Client: My target is a bacterial nucleotidyltransferase: MKKTKNGKEIIKILRQNYKVISNTYGVVSIAVFGSYAKNKQKKRSDIDIFVELKEKYKTFDNFMELKFFLEKIVGRKIDLLIKESIREELKSRIFKEAVYV

My starting minibinder is: SEEEREFERLDRELKLLFRKAVRAGSEEEVQEALEEIREFFEENLDFAEDLIDELEKNIEQALNFKGADEAMLRRLKEIHDRVKEVAEEVLQ

Consultant: The structures and the effect of each mutation are predicted by computation, not measured.

Client: Does Q61F leave the binder's predicted affinity intact?

Consultant: No, predicted affinity drops sharply. Q61, in the binder's third helix, rests against target F63 and L81 and hydrogen-bonds to the backbone of target I82. The mutant cannot be placed reliably, perhaps because phenylalanine is bulkier and cannot make that bond.

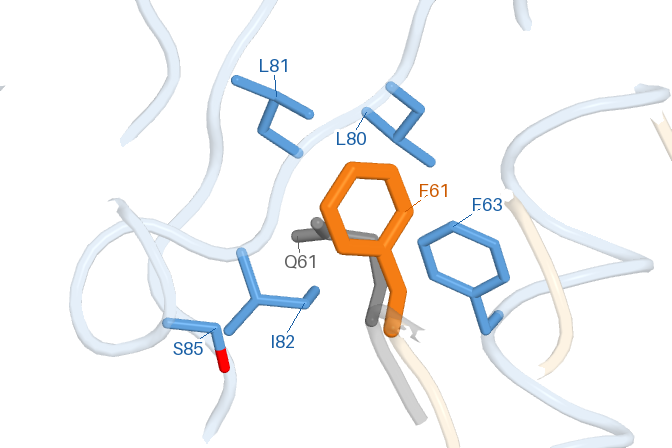
Q61F near target F63, L81 and I82, with the old side chain gray, the new one orange and target residues blue. Here and below, any dashes link polar atoms that lie close in one sampled model; only those that persist from model to model count as bonds in the text.

Client: What is your verdict on E8R: a help, a hindrance, or neither?

Consultant: A large help, as modelled. In the binder's first helix, E8 hydrogen-bonds to the backbone of target K77. Arginine instead lies against target E71, R76 and K77 and bonds to the backbone of G75, while binder E4 takes over the K77 backbone bond. The broader packing probably contributes. This mutant becomes the running best.

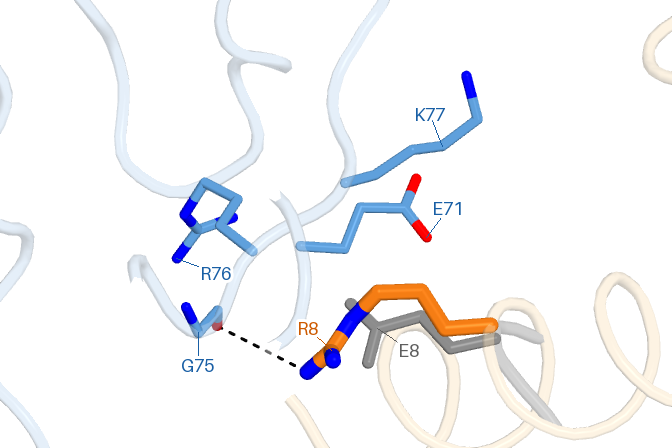
E8R with target E71, G75, R76 and K77.

Client: Is the F65A mutant expected to bind less or more avidly than the running best?

Consultant: Far less avidly, by prediction. F65, on a binder loop, nestles among target L53, K58, T59 and I82. Alanine gives up that packing, and new backbone hydrogen bonds from binder positions 64 and 65 to target S85 apparently cannot compensate.

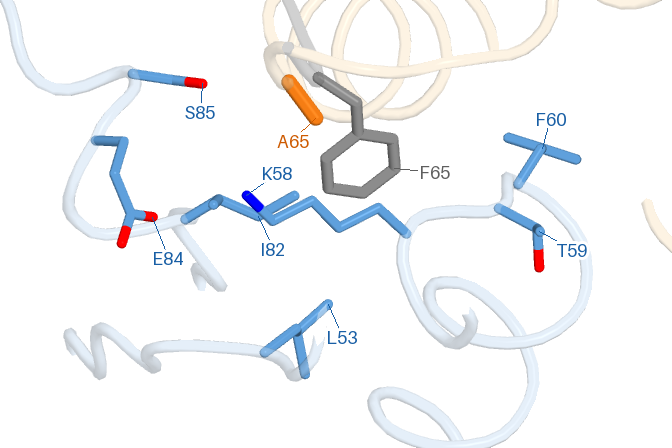
F65A with target L53, K58, T59, I82 and S85.

Client: Does R12D impair predicted binding?

Consultant: Yes, predicted binding is severely impaired. R12, in the binder's first helix, leans on target F68, whereas the mutant has no dependable docked arrangement. Aspartate may be too short to cover the ring, and its charge may sit poorly near target E71.

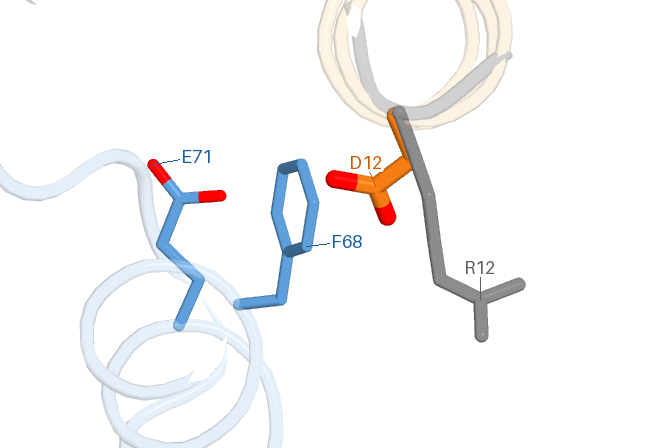
R12D laid onto the earlier design's pose, with target F68 and E71.

Client: Does N58Q make the modelled binder stick better?

Consultant: No, modelled binding worsens. N58, in the binder's third helix, touches target F63 and K67. Glutamine contacts target F60 and F63 and bonds to the F63 backbone, but leaves K67. The extra length seems to fit less well despite the added bond.

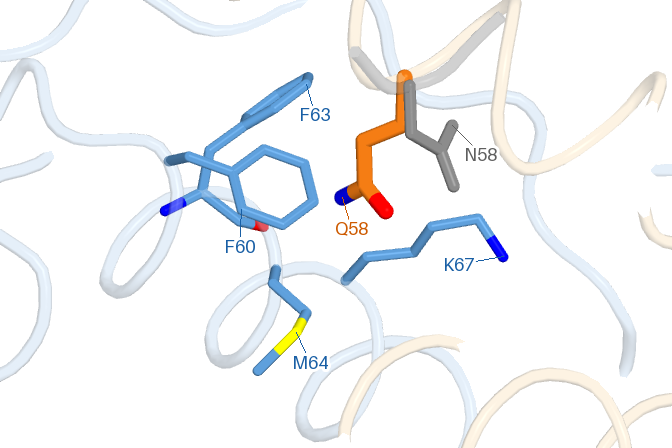
N58Q with target F60, F63 and K67.

Client: Would R8M be a step backward?

Consultant: No, the prediction is more like standing still. Methionine keeps the contacts with target E71, R76 and K77 without the G75 bond, suggesting that long-chain packing matters more here than positive charge. Removing the original glutamate's charge may also help both variants. The binder keeps R8.

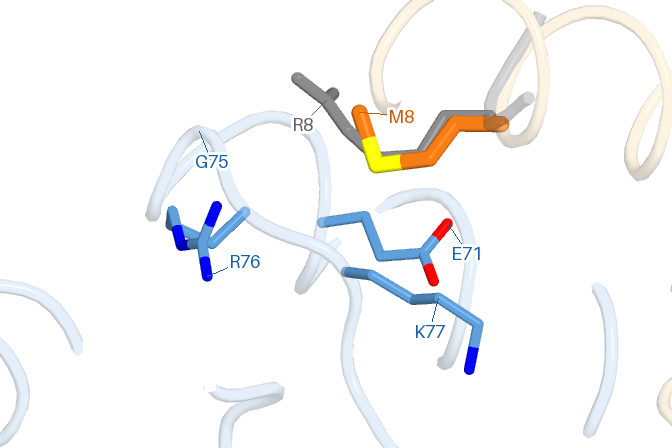
R8M with target E71, G75, R76 and K77.

Client: Does N64M preserve the computed affinity?

Consultant: Computed affinity actually increases. N64, ending the binder's third helix, only grazes target E84 and S85. Methionine settles against S85, while binder Q61 gains a hydrogen bond to that serine and binder K66 meets target E84. A snugger fit at this edge is the likely reason. N64M joins E8R in the running best.

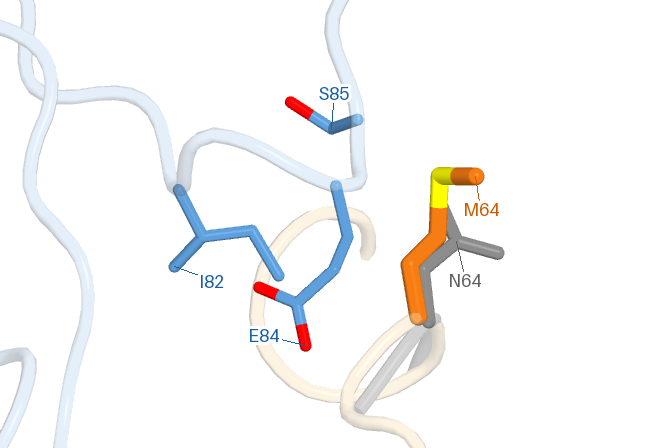
N64M with target E84 and S85.

Client: Is E4D a help, a hindrance, or neither?

Consultant: Neither, really, in the prediction. E4, early in the binder's first helix, forms a salt bridge with target R76 and bonds to the K77 backbone. The shorter aspartate loses both and sits near the like-charged target D46, so those contacts appear dispensable. The binder keeps E4.

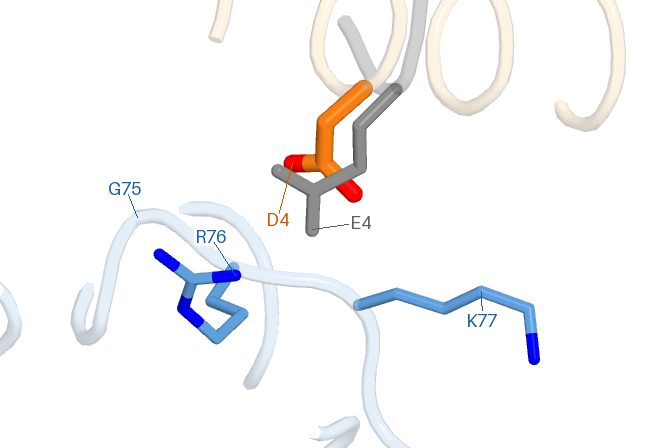
E4D with target R76 and K77.

Client: Should I expect the I59F mutant to bind less or more avidly than the running best?

Consultant: Much less avidly, the model predicts. I59, in the binder's third helix, sits against target F60. With phenylalanine, no trustworthy complex emerges. The larger ring may crowd this spot, though no contacts are available to confirm that.

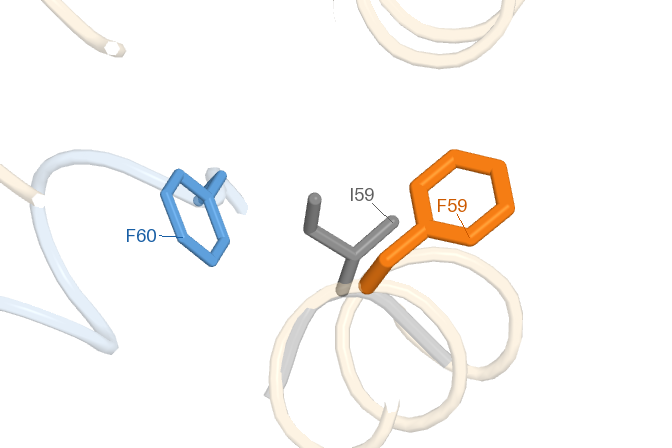
I59F laid onto the earlier design's pose, with target F60.

Client: Does R12Y impair modelled binding?

Consultant: No, modelled binding is left intact. Tyrosine covers target F68 as arginine does, and binder D11 also reaches that ring. Set beside R12D, this suggests that the position needs a sizeable side chain rather than a positive charge. The binder keeps R12.

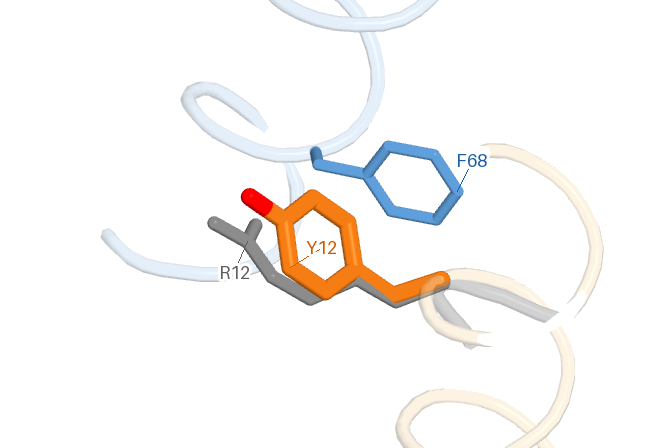
R12Y with target F68.

Client: Is D11W predicted to make the binder stick better?

Consultant: No, it makes predicted binding much worse. D11, in the binder's first helix, pairs with the positive target K67, despite lying near the negative E71. The mutant finds no convincing position on the target. Tryptophan cannot form the salt bridge and may be too large.

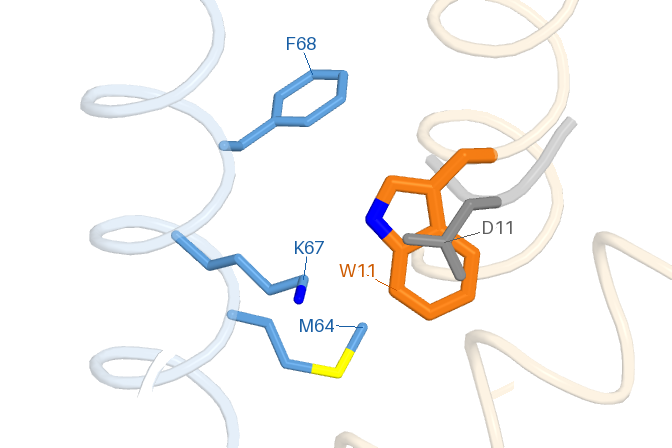
D11W with target M64, K67 and F68.

Client: Would E4Q set this binder back?

Consultant: No, it is predicted to hold its ground. Glutamine keeps the packing against target R76 and the K77 backbone bond but loses the salt bridge, again suggesting that this charge pair adds little. The mutation is not carried forward.

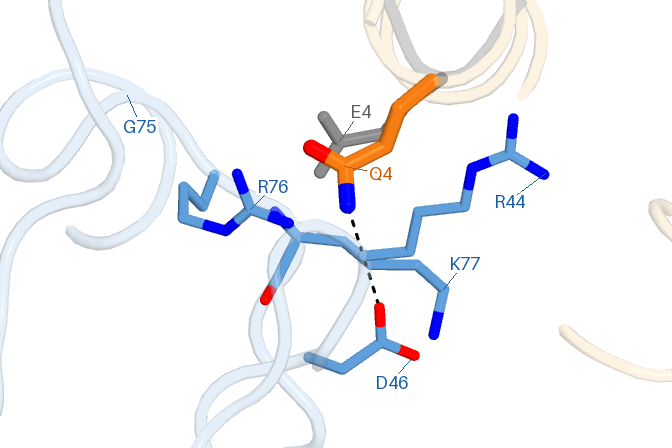
E4Q with target R76 and K77.

Client: Does N58D leave the expected affinity intact?

Consultant: Yes, expected affinity is intact. Aspartate, about the size of asparagine, no longer touches target F60 but stays against F63 and K67. It gains a salt bridge to K67 as binder D11 loses its own, so the changes may cancel. The binder keeps N58.

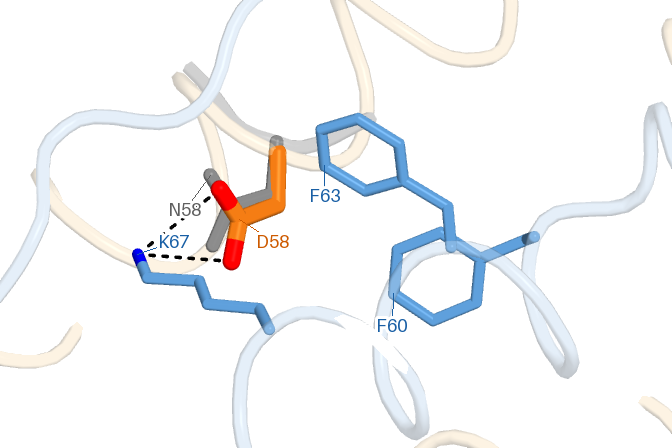
N58D with target F60, F63 and K67.

Client: How would you judge K15Y: help, hindrance, or neither?

Consultant: A help, by prediction. K15, in the binder's first helix, lies across target F60, M64 and F68, with its charge close to the like-charged K67. Tyrosine keeps that packing, removes the charge and hydrogen-bonds to target D61. A neutral ring with a polar tip plausibly suits this greasy patch and its acidic rim. K15Y enters the running best.

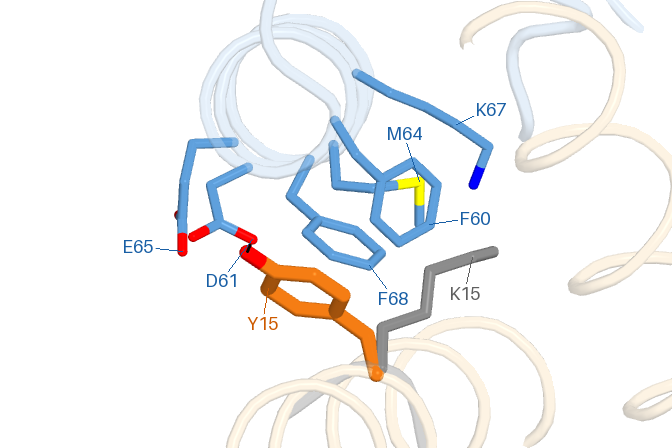
K15Y with target F60, D61, M64, K67 and F68.

Client: Is the D11E mutant modelled as binding less or more avidly than the running best?

Consultant: About equally avidly, as modelled. Both acids bridge to target K67, touch F68 and lie near E71, so either length seems acceptable. The binder keeps D11.

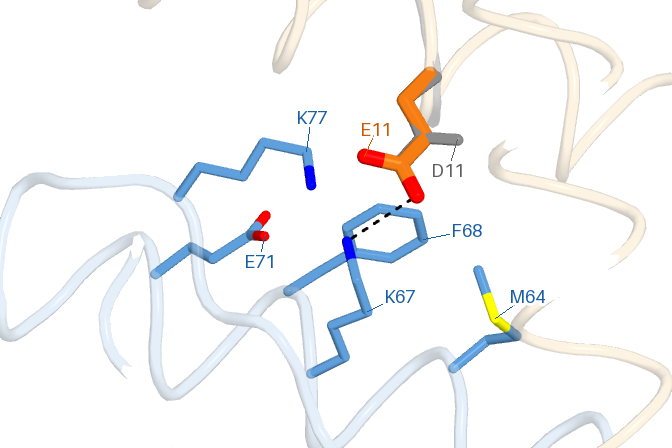
D11E with target K67, F68 and E71.

Client: Does K57R impair computed binding?

Consultant: No, computed binding holds. K57, in the binder's third helix, forms a salt bridge with target D79 while lying near the positive target K77. Arginine remains near K77 and loses the bridge, so the contacts do not explain the unchanged result. The binder keeps K57.

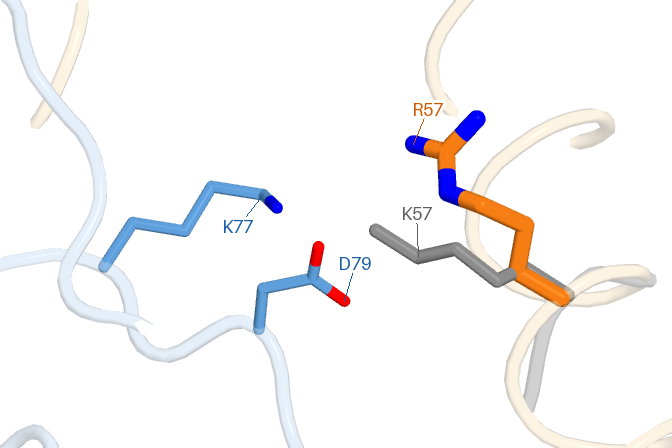
K57R with target K77 and D79.

Client: Do you expect D69N to make the binder stick better?

Consultant: No, predicted binding stays roughly where it is. Neither residue makes lasting contact with the target from this binder loop, and the running best is unchanged.

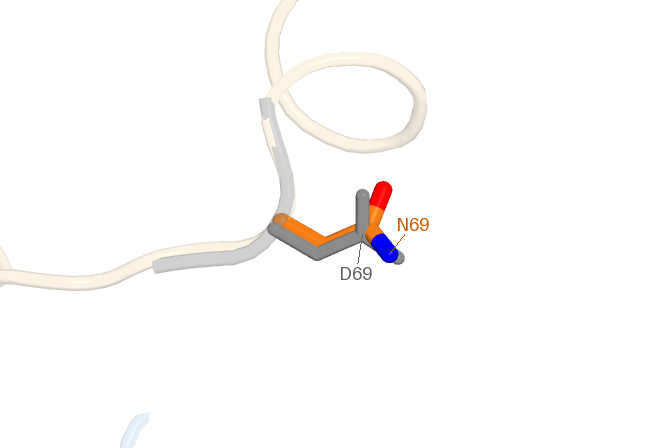
D69N, with no target residue close enough to be drawn.

Client: Would I59V be a step backward?

Consultant: No, the prediction stays about level. Valine still meets target F60, and the backbone of binder K66 gains a hydrogen bond to target K58. A smaller branched side chain seems to fit where phenylalanine does not. The binder keeps I59.

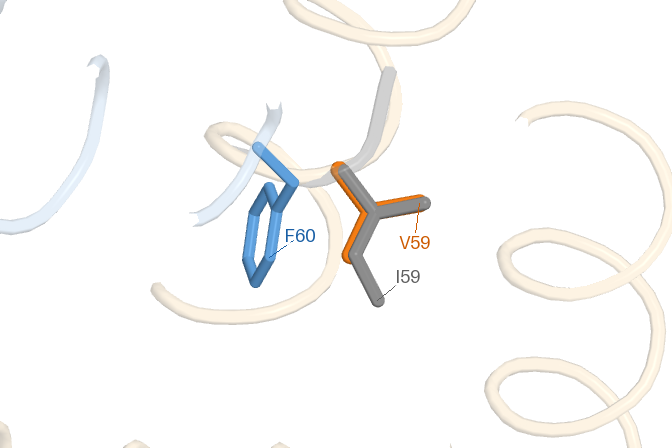
I59V with target F60.

Client: Does Y15R leave predicted affinity intact?

Consultant: No, predicted affinity falls steeply. Arginine gains a salt bridge to target E71, but abandons tyrosine's contacts with F60, D61 and F68 and puts positive charge beside K67. Binder D11 also loses its contacts with target K67 and F68. Since lysine is positive too yet covers both rings, lost packing probably adds to the charge penalty. The binder keeps Y15.

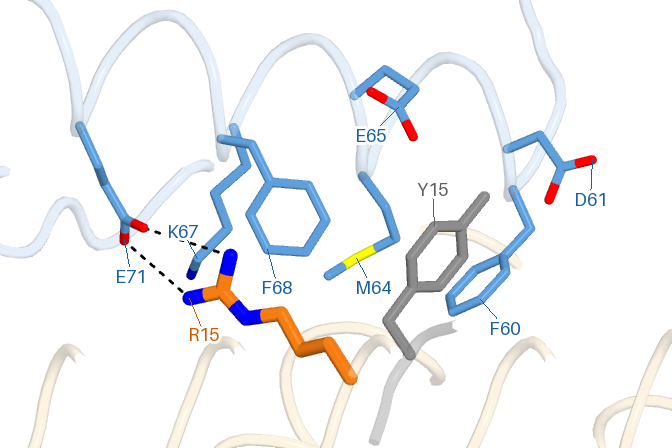
Y15R with target F60, D61, K67, F68 and E71.

Client: Which design is best overall?

Consultant: E8R/K15Y/N64M, which has a confidently modelled interface and is predicted to bind far better than the start: SEEEREFRRLDRELYLLFRKAVRAGSEEEVQEALEEIREFFEENLDFAEDLIDELEKNIEQALMFKGADEAMLRRLKEIHDRVKEVAEEVLQ

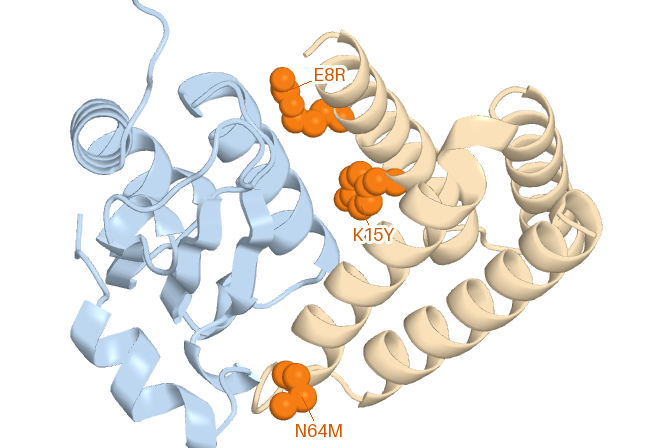
The whole final complex, with the target pale blue, the binder pale orange and side chains that differ from the start as orange spheres.

Client: What does this target want from a binder?

Consultant: The predictions favor covering the target's hydrophobic face of F60, F63, M64 and F68. From the binder's first helix, they favor tyrosine at 15, an acid at 11 facing target K67, and a large residue such as arginine or tyrosine at 12. At 8, arginine or methionine supplies a long side chain against target E71, R76 and K77.

From the binder's third helix and the following loop, they favor asparagine or aspartate at 58, isoleucine or valine at 59, glutamine at 61 for the target's I82 backbone, methionine at 64 against target S85, and phenylalanine at 65 by target L53 and I82. Binder positions 4, 57 and 69 tolerate the conservative mutations tried.

The predictions argue against aromatic bulk at binder positions 11, 59 and 61, glutamate at 8, aspartate at 12, positive charge at 15, lengthening 58 to glutamine and trimming 65 to alanine.